Target, a glyoxalase/fosfomycin resistance/dioxygenase domain-containing protein from Austwickia chelonae: MGVLFSPCLSFDGTCREAMEFYRDTFGGSLEFATFGQYGAVHGEGAERVLHSHLITCSGFVLTAVDSLESAGRPARPNGQLSLTGPRGEEMSGYLERLCDGGQIVEPFRSQPWGDEFGTVVDRYGVVWTINVGANDA

Starting design, a 63-residue minibinder: MSALERAFEYERELIRFVVRMVRAGRSEEEIERVLDEHARQADPVQFAYAFPAPRHAARELHQ

In silico complex, binder last:
Amino acid sequence: MGVLFSPCLSFDGTCREAMEFYRDTFGGSLEFATFGQYGAVHGEGAERVLHSHLITCSGFVLTAVDSLESAGRPARPNGQLSLTGPRGEEMSGYLERLCDGGQIVEPFRSQPWGDEFGTVVDRYGVVWTINVGANDA
Amino acid sequence: MSALERAFEYERELIRFVVRMVRAGRSEEEIERVLDEHARQADPVQFAYAFPAPRHAARELHQ
């Protein structure tokens, strides 16, 4: 019996932009639809994202939604996400893009076991812990 | 069509169903119970991917 993992990010109206950023970062197939497209909301809030998913080129899945202001609840806080992979252009590219417009909150440093490890908050406020293995891809 | 693609298709169907139930005046609690019934019959991929957005819609469309 296996375990399925399904991250779901929450935003306060920036879900489309965030998910486009992640597609540009990770590659892959992005789909989303708004509350308005389902006829669920007319006028204010209609452009907010009811659901979205990105199937990245590496094969992992991100999903994301927006909150509606009319619901009277803030977007749920997002947890920390972790990326781990071998040294190489793929991981270097992810790191560079996630840092672009973001803030490094734990500097990337070599660890006693040889990996490089650090933490960045991206431009949409999502926290990424990134671990680059000591070995090349 | 992959299992993941089928789960996202089911997700869209469930969202349409939620919207219809909201328009018909059903309570959030009633809608959640209907979603729970569907979830009990779902395979693992459907359960993981098809239900979060319909539940989100049910909550967001009820203040």
């Amino acid at each position: 019996m296996g375990v399925l993992f399904s991250p779901c990010l929450s935003f306060d109206g920036t879900c489309r932009e965030a998910m486009e950023f992640y597609r540009d970062t990770f590659g892959g197939s992005l789909e989303f639809a708004t509350f308005g497209q389902y006829g669920a909301v007319h006028g204010e809030g209609a452009e907010r994202v009811l659901h979205s998913h990105l199937i990245t080129c590496s094969g992992f899945v991100l999903t994301a939604v927006d909150s509606l202001e009319s619901a009277g609840r803030p977007a749920r806080p997002n947890g920390q996400l972790s990326l781990t992979g071998p040294r190489g252009e793929e991981m270097s590219g992810y790191l560079e893009r996630l840092c672009d417009g973001g803030q490094i909150v734990e500097p990337f440093r070599s660890q006693p076991w040889g990996d490089e490890f650090g933490t960045v908050v991206d431009r949409y406020g999502v926290v990424w812990t990134i671990n680059v293995g000591a070995n090349d891809a | 069509m992959s299992a993941l693609e089928r789960a996202f298709e089911y997700e869209r169907e469930l969202i349409r169903f939620v919207v219809r139930m909201v328009r018909a005046g059903r309570s959030e609690e009633e809608i959640e119970r209907v979603l729970d019934e569907h979830a009990r019959q779902a395979d693992p991929v459907q359960f993981a991917y098809a239900f979060p957005a319909p539940r989100h819609a049910a909550r967001e469309l009820h203040q």

The site comprises target strands bearing L50, H51, H53, I55, V61 and V65, together with helical F35 and Y38 and nearby loops. The binder engages it mainly through helices 1 and 3. All structures are predicted, and every binding outcome is computed from their interfaces rather than measured. Each variant is compared with its parent, the best design up to that point.

H38R/A48Q/P52H is predicted to bind better than the starting design and becomes the parent. In helix 3, H52 reaches target C8, whereas proline has no persistent partner. Q48 retains alanine's contact with target L4 but loses the backbone hydrogen bond to target S6. Position 38, in helix 2, stays off the interface. The added contact or the removal of a helical proline may help, although neither is tested alone.

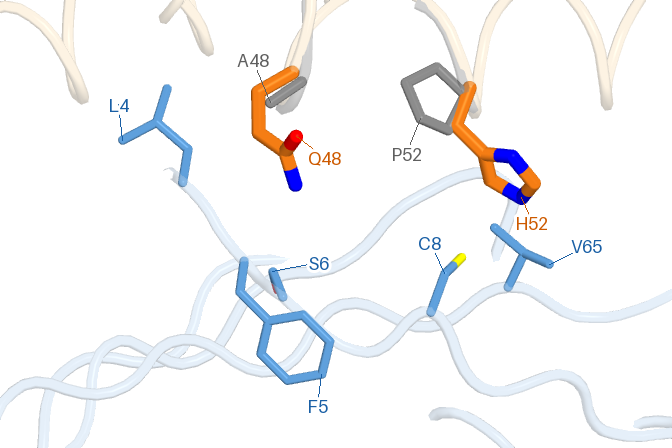
A48Q and P52H near target L4, S6 and C8, with old side chains gray, new ones orange and target residues blue. Dashes in these pictures mark polar contacts in a single prediction; some don't hold up in repeat predictions, and the text doesn't count them.

R12V/A53S/E60R/L61V is expected to reduce affinity sharply. In the parent, R12 forms a salt bridge with target E31, while A53 and L61 rest against target H51 and A40, respectively. Binder E60 lies against target F35, S67 and L68, hydrogen bonds to the L68 backbone and pairs with target R73. Reversing its charge could introduce repulsion, but the variant cannot be placed reliably, leaving its contacts unknown.

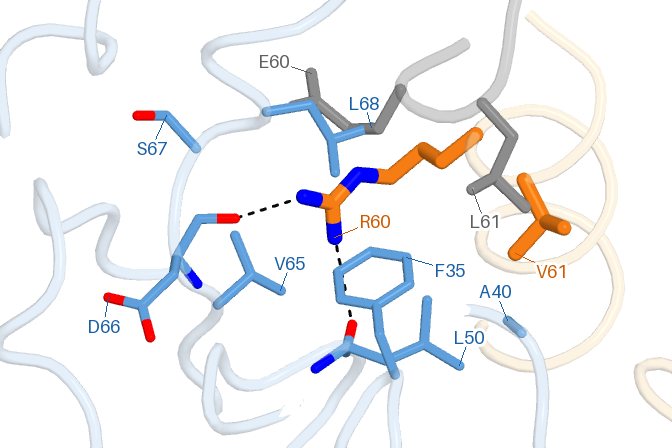
E60R and L61V with target F35, A40, S67 and L68.

R12N/Y49F is a much poorer predicted binder. N12 exchanges arginine's contacts with target E31 and H51 for a hydrogen bond to target Y38. In helix 3, tyrosine meets target S6 and V61, whereas F49 only grazes S6. The lost salt bridge and looser aromatic packing are both plausible costs.

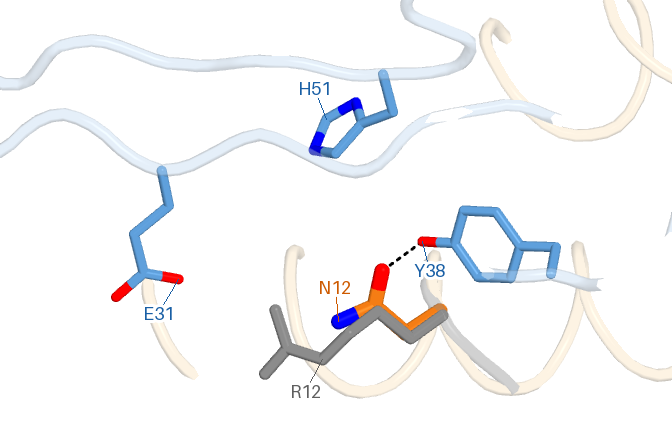
R12N with target E31, Y38 and H51.

With R12L/H56K/R59I/Q63W, the modelled interface deteriorates severely, and no dependable binding geometry emerges. Besides removing the charge at position 12, the substitutions alter the binder's C-terminal region. There, the parent's H56 contacts target V65 and hydrogen bonds to the target D66 backbone, the R59 backbone bonds to target R73, and Q63 touches target A71. Isoleucine should relieve repulsion from target R73 and R76, but any such benefit is outweighed.

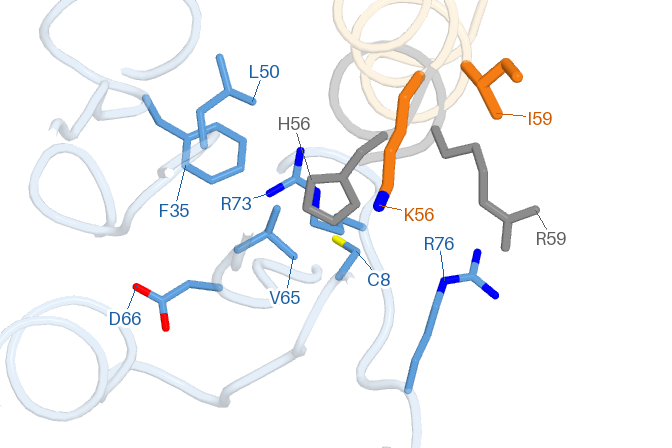
H56K and R59I with target V65, D66, R73 and R76.

E11Q/I15V/Y49E/R59Q is predicted to bind far more weakly, and its placement is uncertain. The parent's E11 hydrogen bonds to target H51, and its I15 lies against target Y38, L50 and H51. Y49E substitutes a carboxylate for a ring beside hydrophobic target V61, a likely penalty, although it cannot be separated from the helix 1 changes or the loss of charge at position 59.

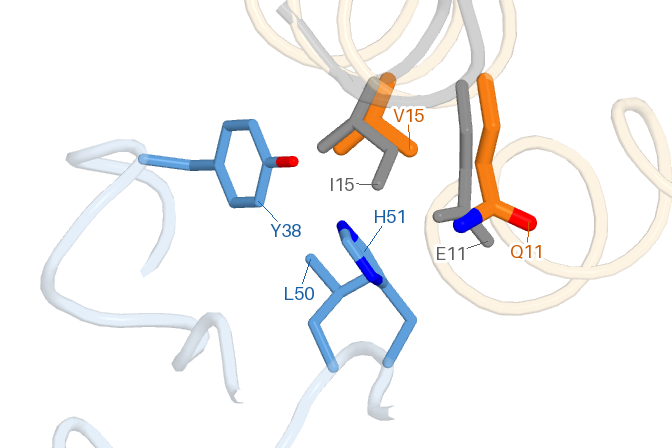
I15V and E11Q with target Y38, L50 and H51.

V45Q/F47K is expected to enhance affinity and is carried forward. In helix 3, valine contacts target M1 and L4, while Q45 merely brushes the latter. Neither residue at position 47 engages the target consistently. Elsewhere, binder Y49 gains contact with target T63, and binder R59 is no longer close to the like charge of target R73. The benefit may therefore be indirect, arising from how the helix sits.

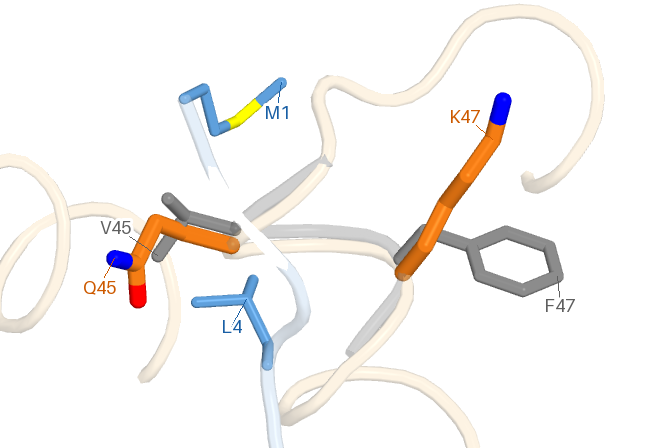
V45Q and F47K with target M1 and L4.

Y10L/I15V/M21E/R23K is predicted to bind more tightly and becomes the parent. All four positions lie in helix 1, where 10 and 21 have no lasting target contact before or after. The smaller V15 keeps target Y38 and L50 but gives up H51. K23 preserves the hydrogen bond to the target G39 backbone and loses one to target H42. Binder L61 gains target F35, but the contacts otherwise do little to explain the improvement.

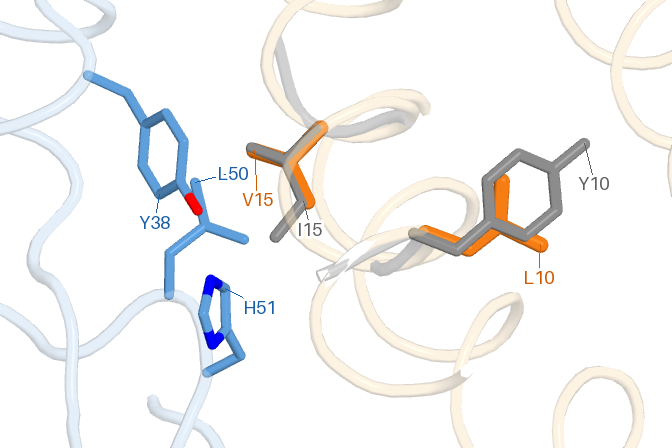
I15V and Y10L with target Y38, L50 and H51.

L4H/E11D is predicted to bind worse. Binder position 4 leaves target I55 for target L4 and V61 and a hydrogen bond to the target F5 backbone. The shorter D11 loses glutamate's hydrogen bond and packing with target H51. Binder A3 and F8 gain contacts, while Q48 loses target L4 and Y49 loses target S6 and V61. The gains early in helix 1 apparently fail to cover these losses.

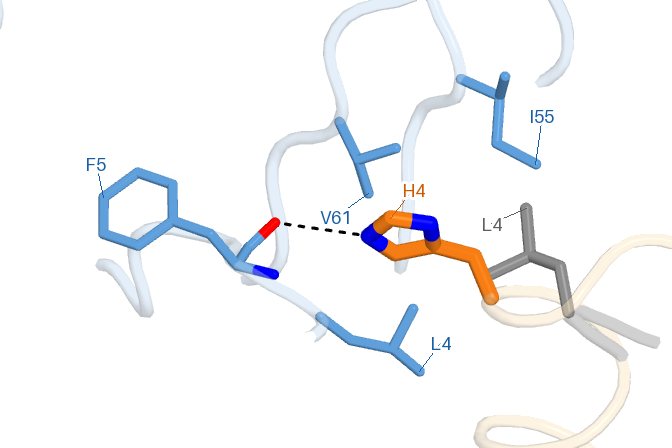
Binder L4H with target L4, F5, I55 and V61.

For F8L/R12I/P44Q/E60S, predicted affinity falls steeply, and the complex is too uncertain to assign contacts. The parent's F8 lies against target H53 and its P44 against target M1, while R12 now only skims target E31, Y38 and H51. Serine at position 60 cannot supply glutamate's salt bridge to target R73, which may account for part of the loss.

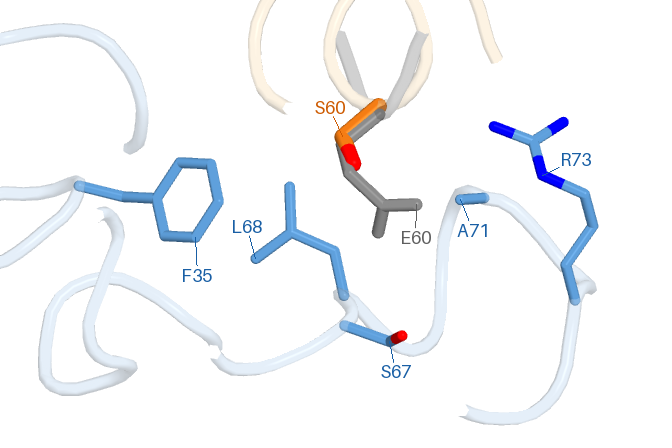
E60S, superimposed on the parent's pose, with target F35, S67, L68 and R73.

R12Y/Q45N/L61F is a far poorer predicted binder, with no reliable orientation on the target. R12 and Q45 make only marginal contacts in the parent, whereas L61 fits against target F35 and A40. A phenyl ring may be too bulky there, though the other substitutions could also contribute.

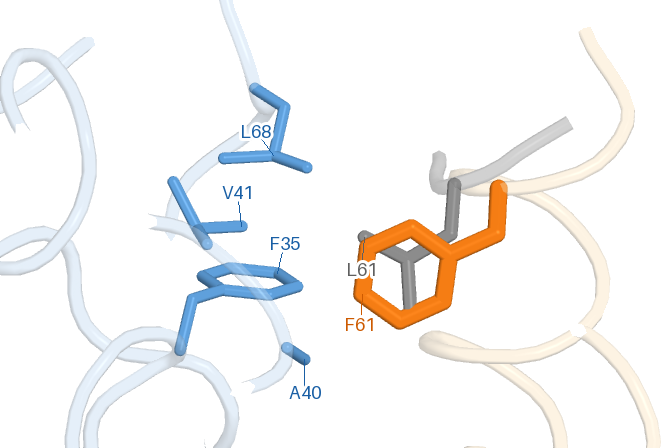
L61F with target F35, A40, V41 and L68.

F8W/V15T is expected to reduce affinity. The larger W8 keeps target H53 and adds target I55, and T15 meets target Y38 and L50 just as valine does. No lost contact explains the result. A hydroxyl may be unfavorable against this hydrophobic patch, or the indole may fit awkwardly despite its greater reach.

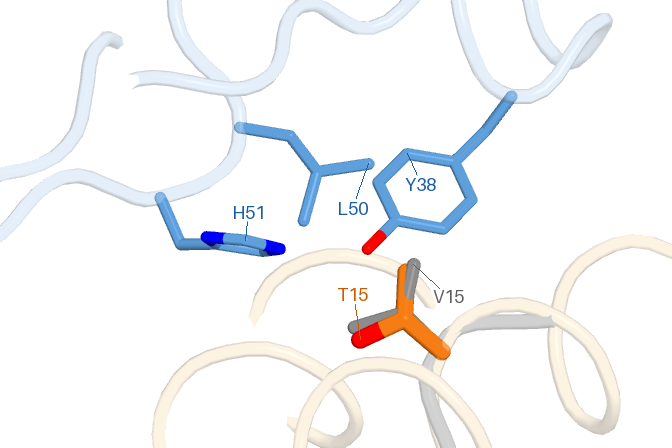
V15T with target Y38, L50 and H51.

The modelled interface of L4F/R12E/Q45A deteriorates markedly. Binder F4 retains target I55 and adds V61, and A45, like glutamine, hardly reaches target L4. E12 settles against target Y38, while binder Y49 loses target T63. One possible cost is an acid at position 12, where arginine previously approached the acidic target E31.

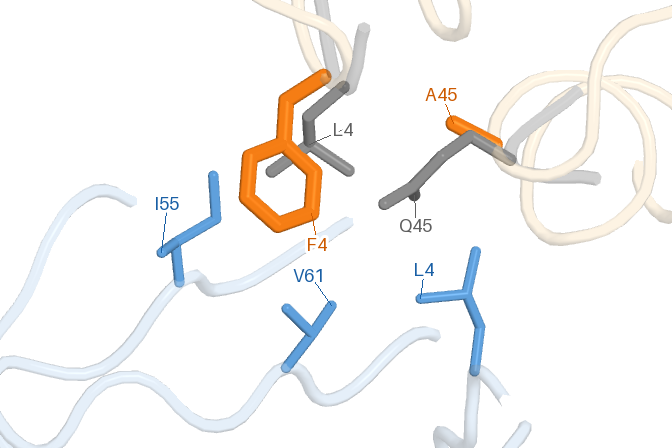
Binder L4F and Q45A with target L4, I55 and V61.

E11R/R12Q/R16F leaves predicted binding essentially unchanged, and the parent is retained. R11 keeps glutamate's hydrogen bond and packing with target H51 and adds a bond to target H53. Q12 lies against target Y38, as does F16 in place of arginine. The tolerated charge reversal suggests that reach and hydrogen bonding matter more than charge at position 11. In this combination, R12 is also dispensable.

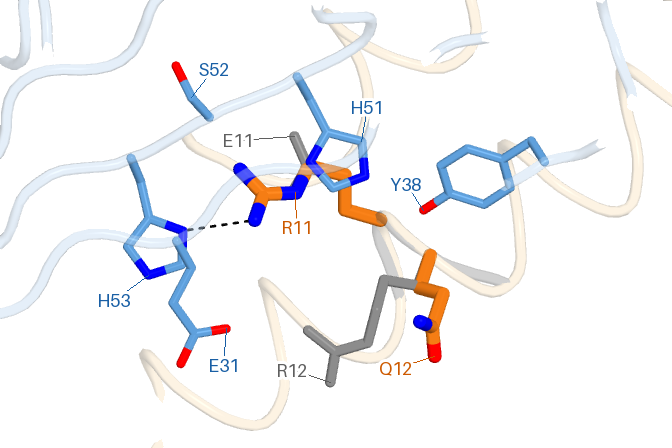
E11R and R12Q with target E31, Y38, H51 and H53.

F8W/V15L/P44T/E60D is predicted to bind much more weakly, and its position on the target is unresolved. The substitutions enlarge the side chains facing target H53 and the Y38/L50 patch, and replace the proline beside target M1. D60 conserves charge but may be too short to engage both the target L68 backbone and R73.

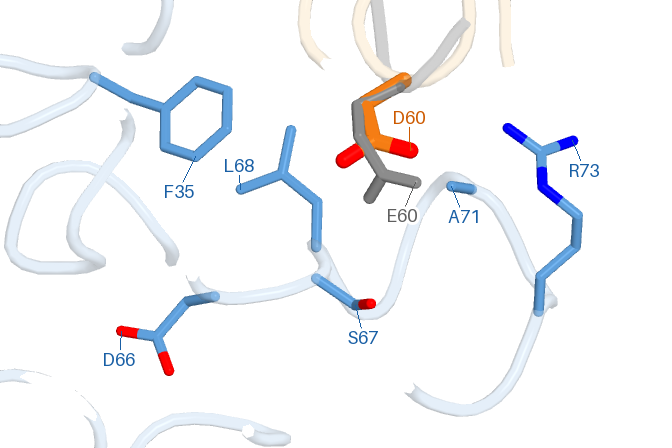
E60D, overlaid on the parent's pose, with target F35, S67, L68 and R73.

V15Q/A57Q/L61I/Q63M is expected to reduce affinity greatly. In the parent, V15 and A57 both contact target L50, L61 meets target F35 and A40, and Q63 lies along target A71 and R73. Two longer, polar glutamines could crowd the surface around target L50, but the variant yields no trustworthy arrangement in which to check this.

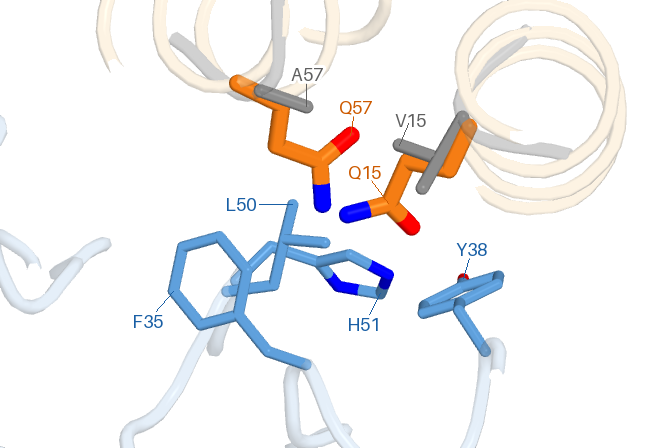
V15Q and A57Q, placed on the parent's pose, with target F35, Y38, L50 and H51.

E11D/R16T is predicted to bind far worse. Both helix 1 side chains shorten: D11 loses target H51, and T16 retains only a trace of arginine's contact with target Y38. In helix 3, Y49 trades target V61 and T63 for target L4, and E60 loses its salt bridge to target R73. Both variants containing D11 lose the histidine contact, suggesting that aspartate lacks the necessary reach.

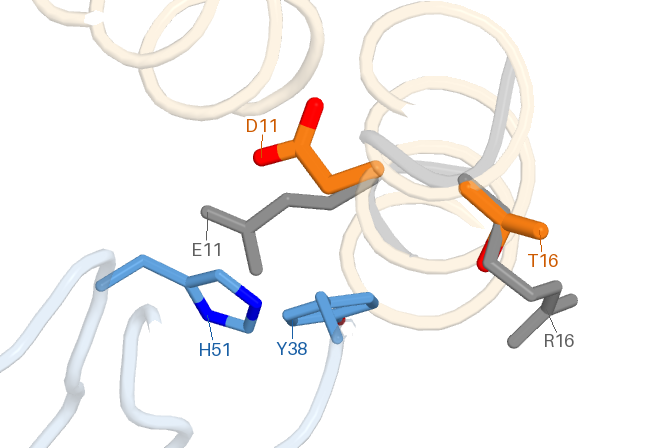
E11D and R16T with target Y38 and H51.

With R12I/Y49I/L61M, the modelled interface deteriorates sharply, and no binding mode can be assigned with confidence. R12 contributes only light contacts in the parent, but Y49 spans target S6, V61 and T63, a surface that isoleucine probably covers less well. Flexible methionine may also fit target F35 and A40 less snugly than leucine.

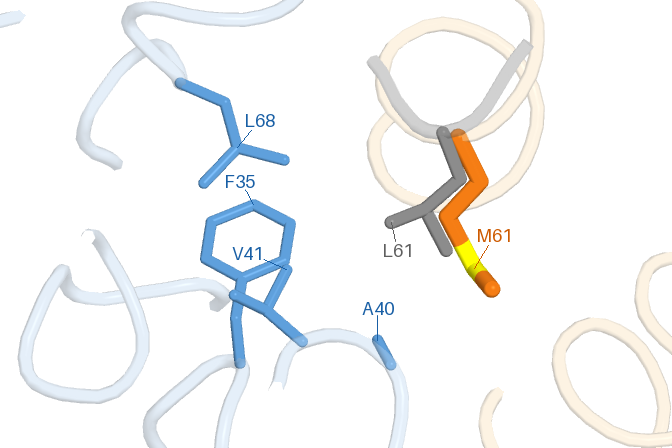
L61M with target F35, A40, V41 and L68.

The best design combines H38R/A48Q/P52H, V45Q/F47K and Y10L/I15V/M21E/R23K. Its interface is modelled with confidence, and it is predicted to bind far better than the starting design.

Final sequence: MSALERAFELERELVRFVVREVKAGRSEEEIERVLDERARQADPQQKQYAFHAPRHAARELHQ

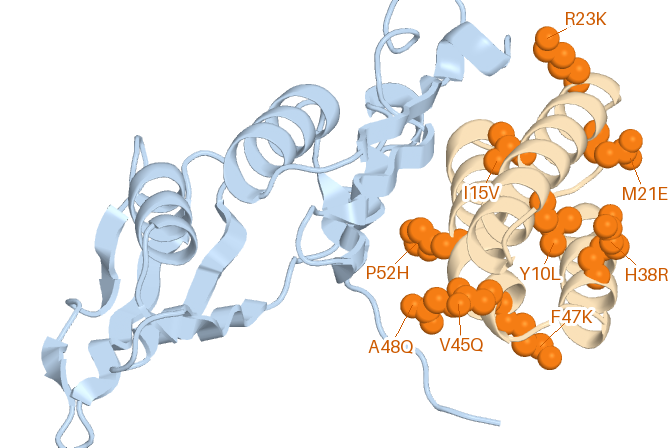
The final complex, with the target pale blue, the binder pale orange and side chains that differ from the start as orange spheres.

Along binder helix 1, the predictions favor leucine at position 4 against target I55, phenylalanine at 8 against target H53, and a long hydrogen-bonding side chain at 11 that reaches target H51. Compact hydrophobic residues at 15 and 19 cover target Y38, L50 and A40, a large side chain at 16 meets target Y38, and K23 bonds to the target G39 backbone.

Along helix 3, the favored arrangement places Y49 across target S6, V61 and T63, histidines at 52 and 56 beside target C8 and V65, and alanines at 53 and 57 against target H51 and L50. Binder E60 links the target L68 backbone and R73, and binder L61 sits against target F35 and A40.

The predictions disfavor aspartate at binder position 11, polar residues at 15, and every tested replacement of Y49, E60 or L61. Replacement of R12 is tolerated only in E11R/R12Q/R16F. Because every variant carries several substitutions, these preferences are inferred from combinations. Together they favor preserving the central contacts and adjusting the periphery over adding bulk simply to touch more of the target.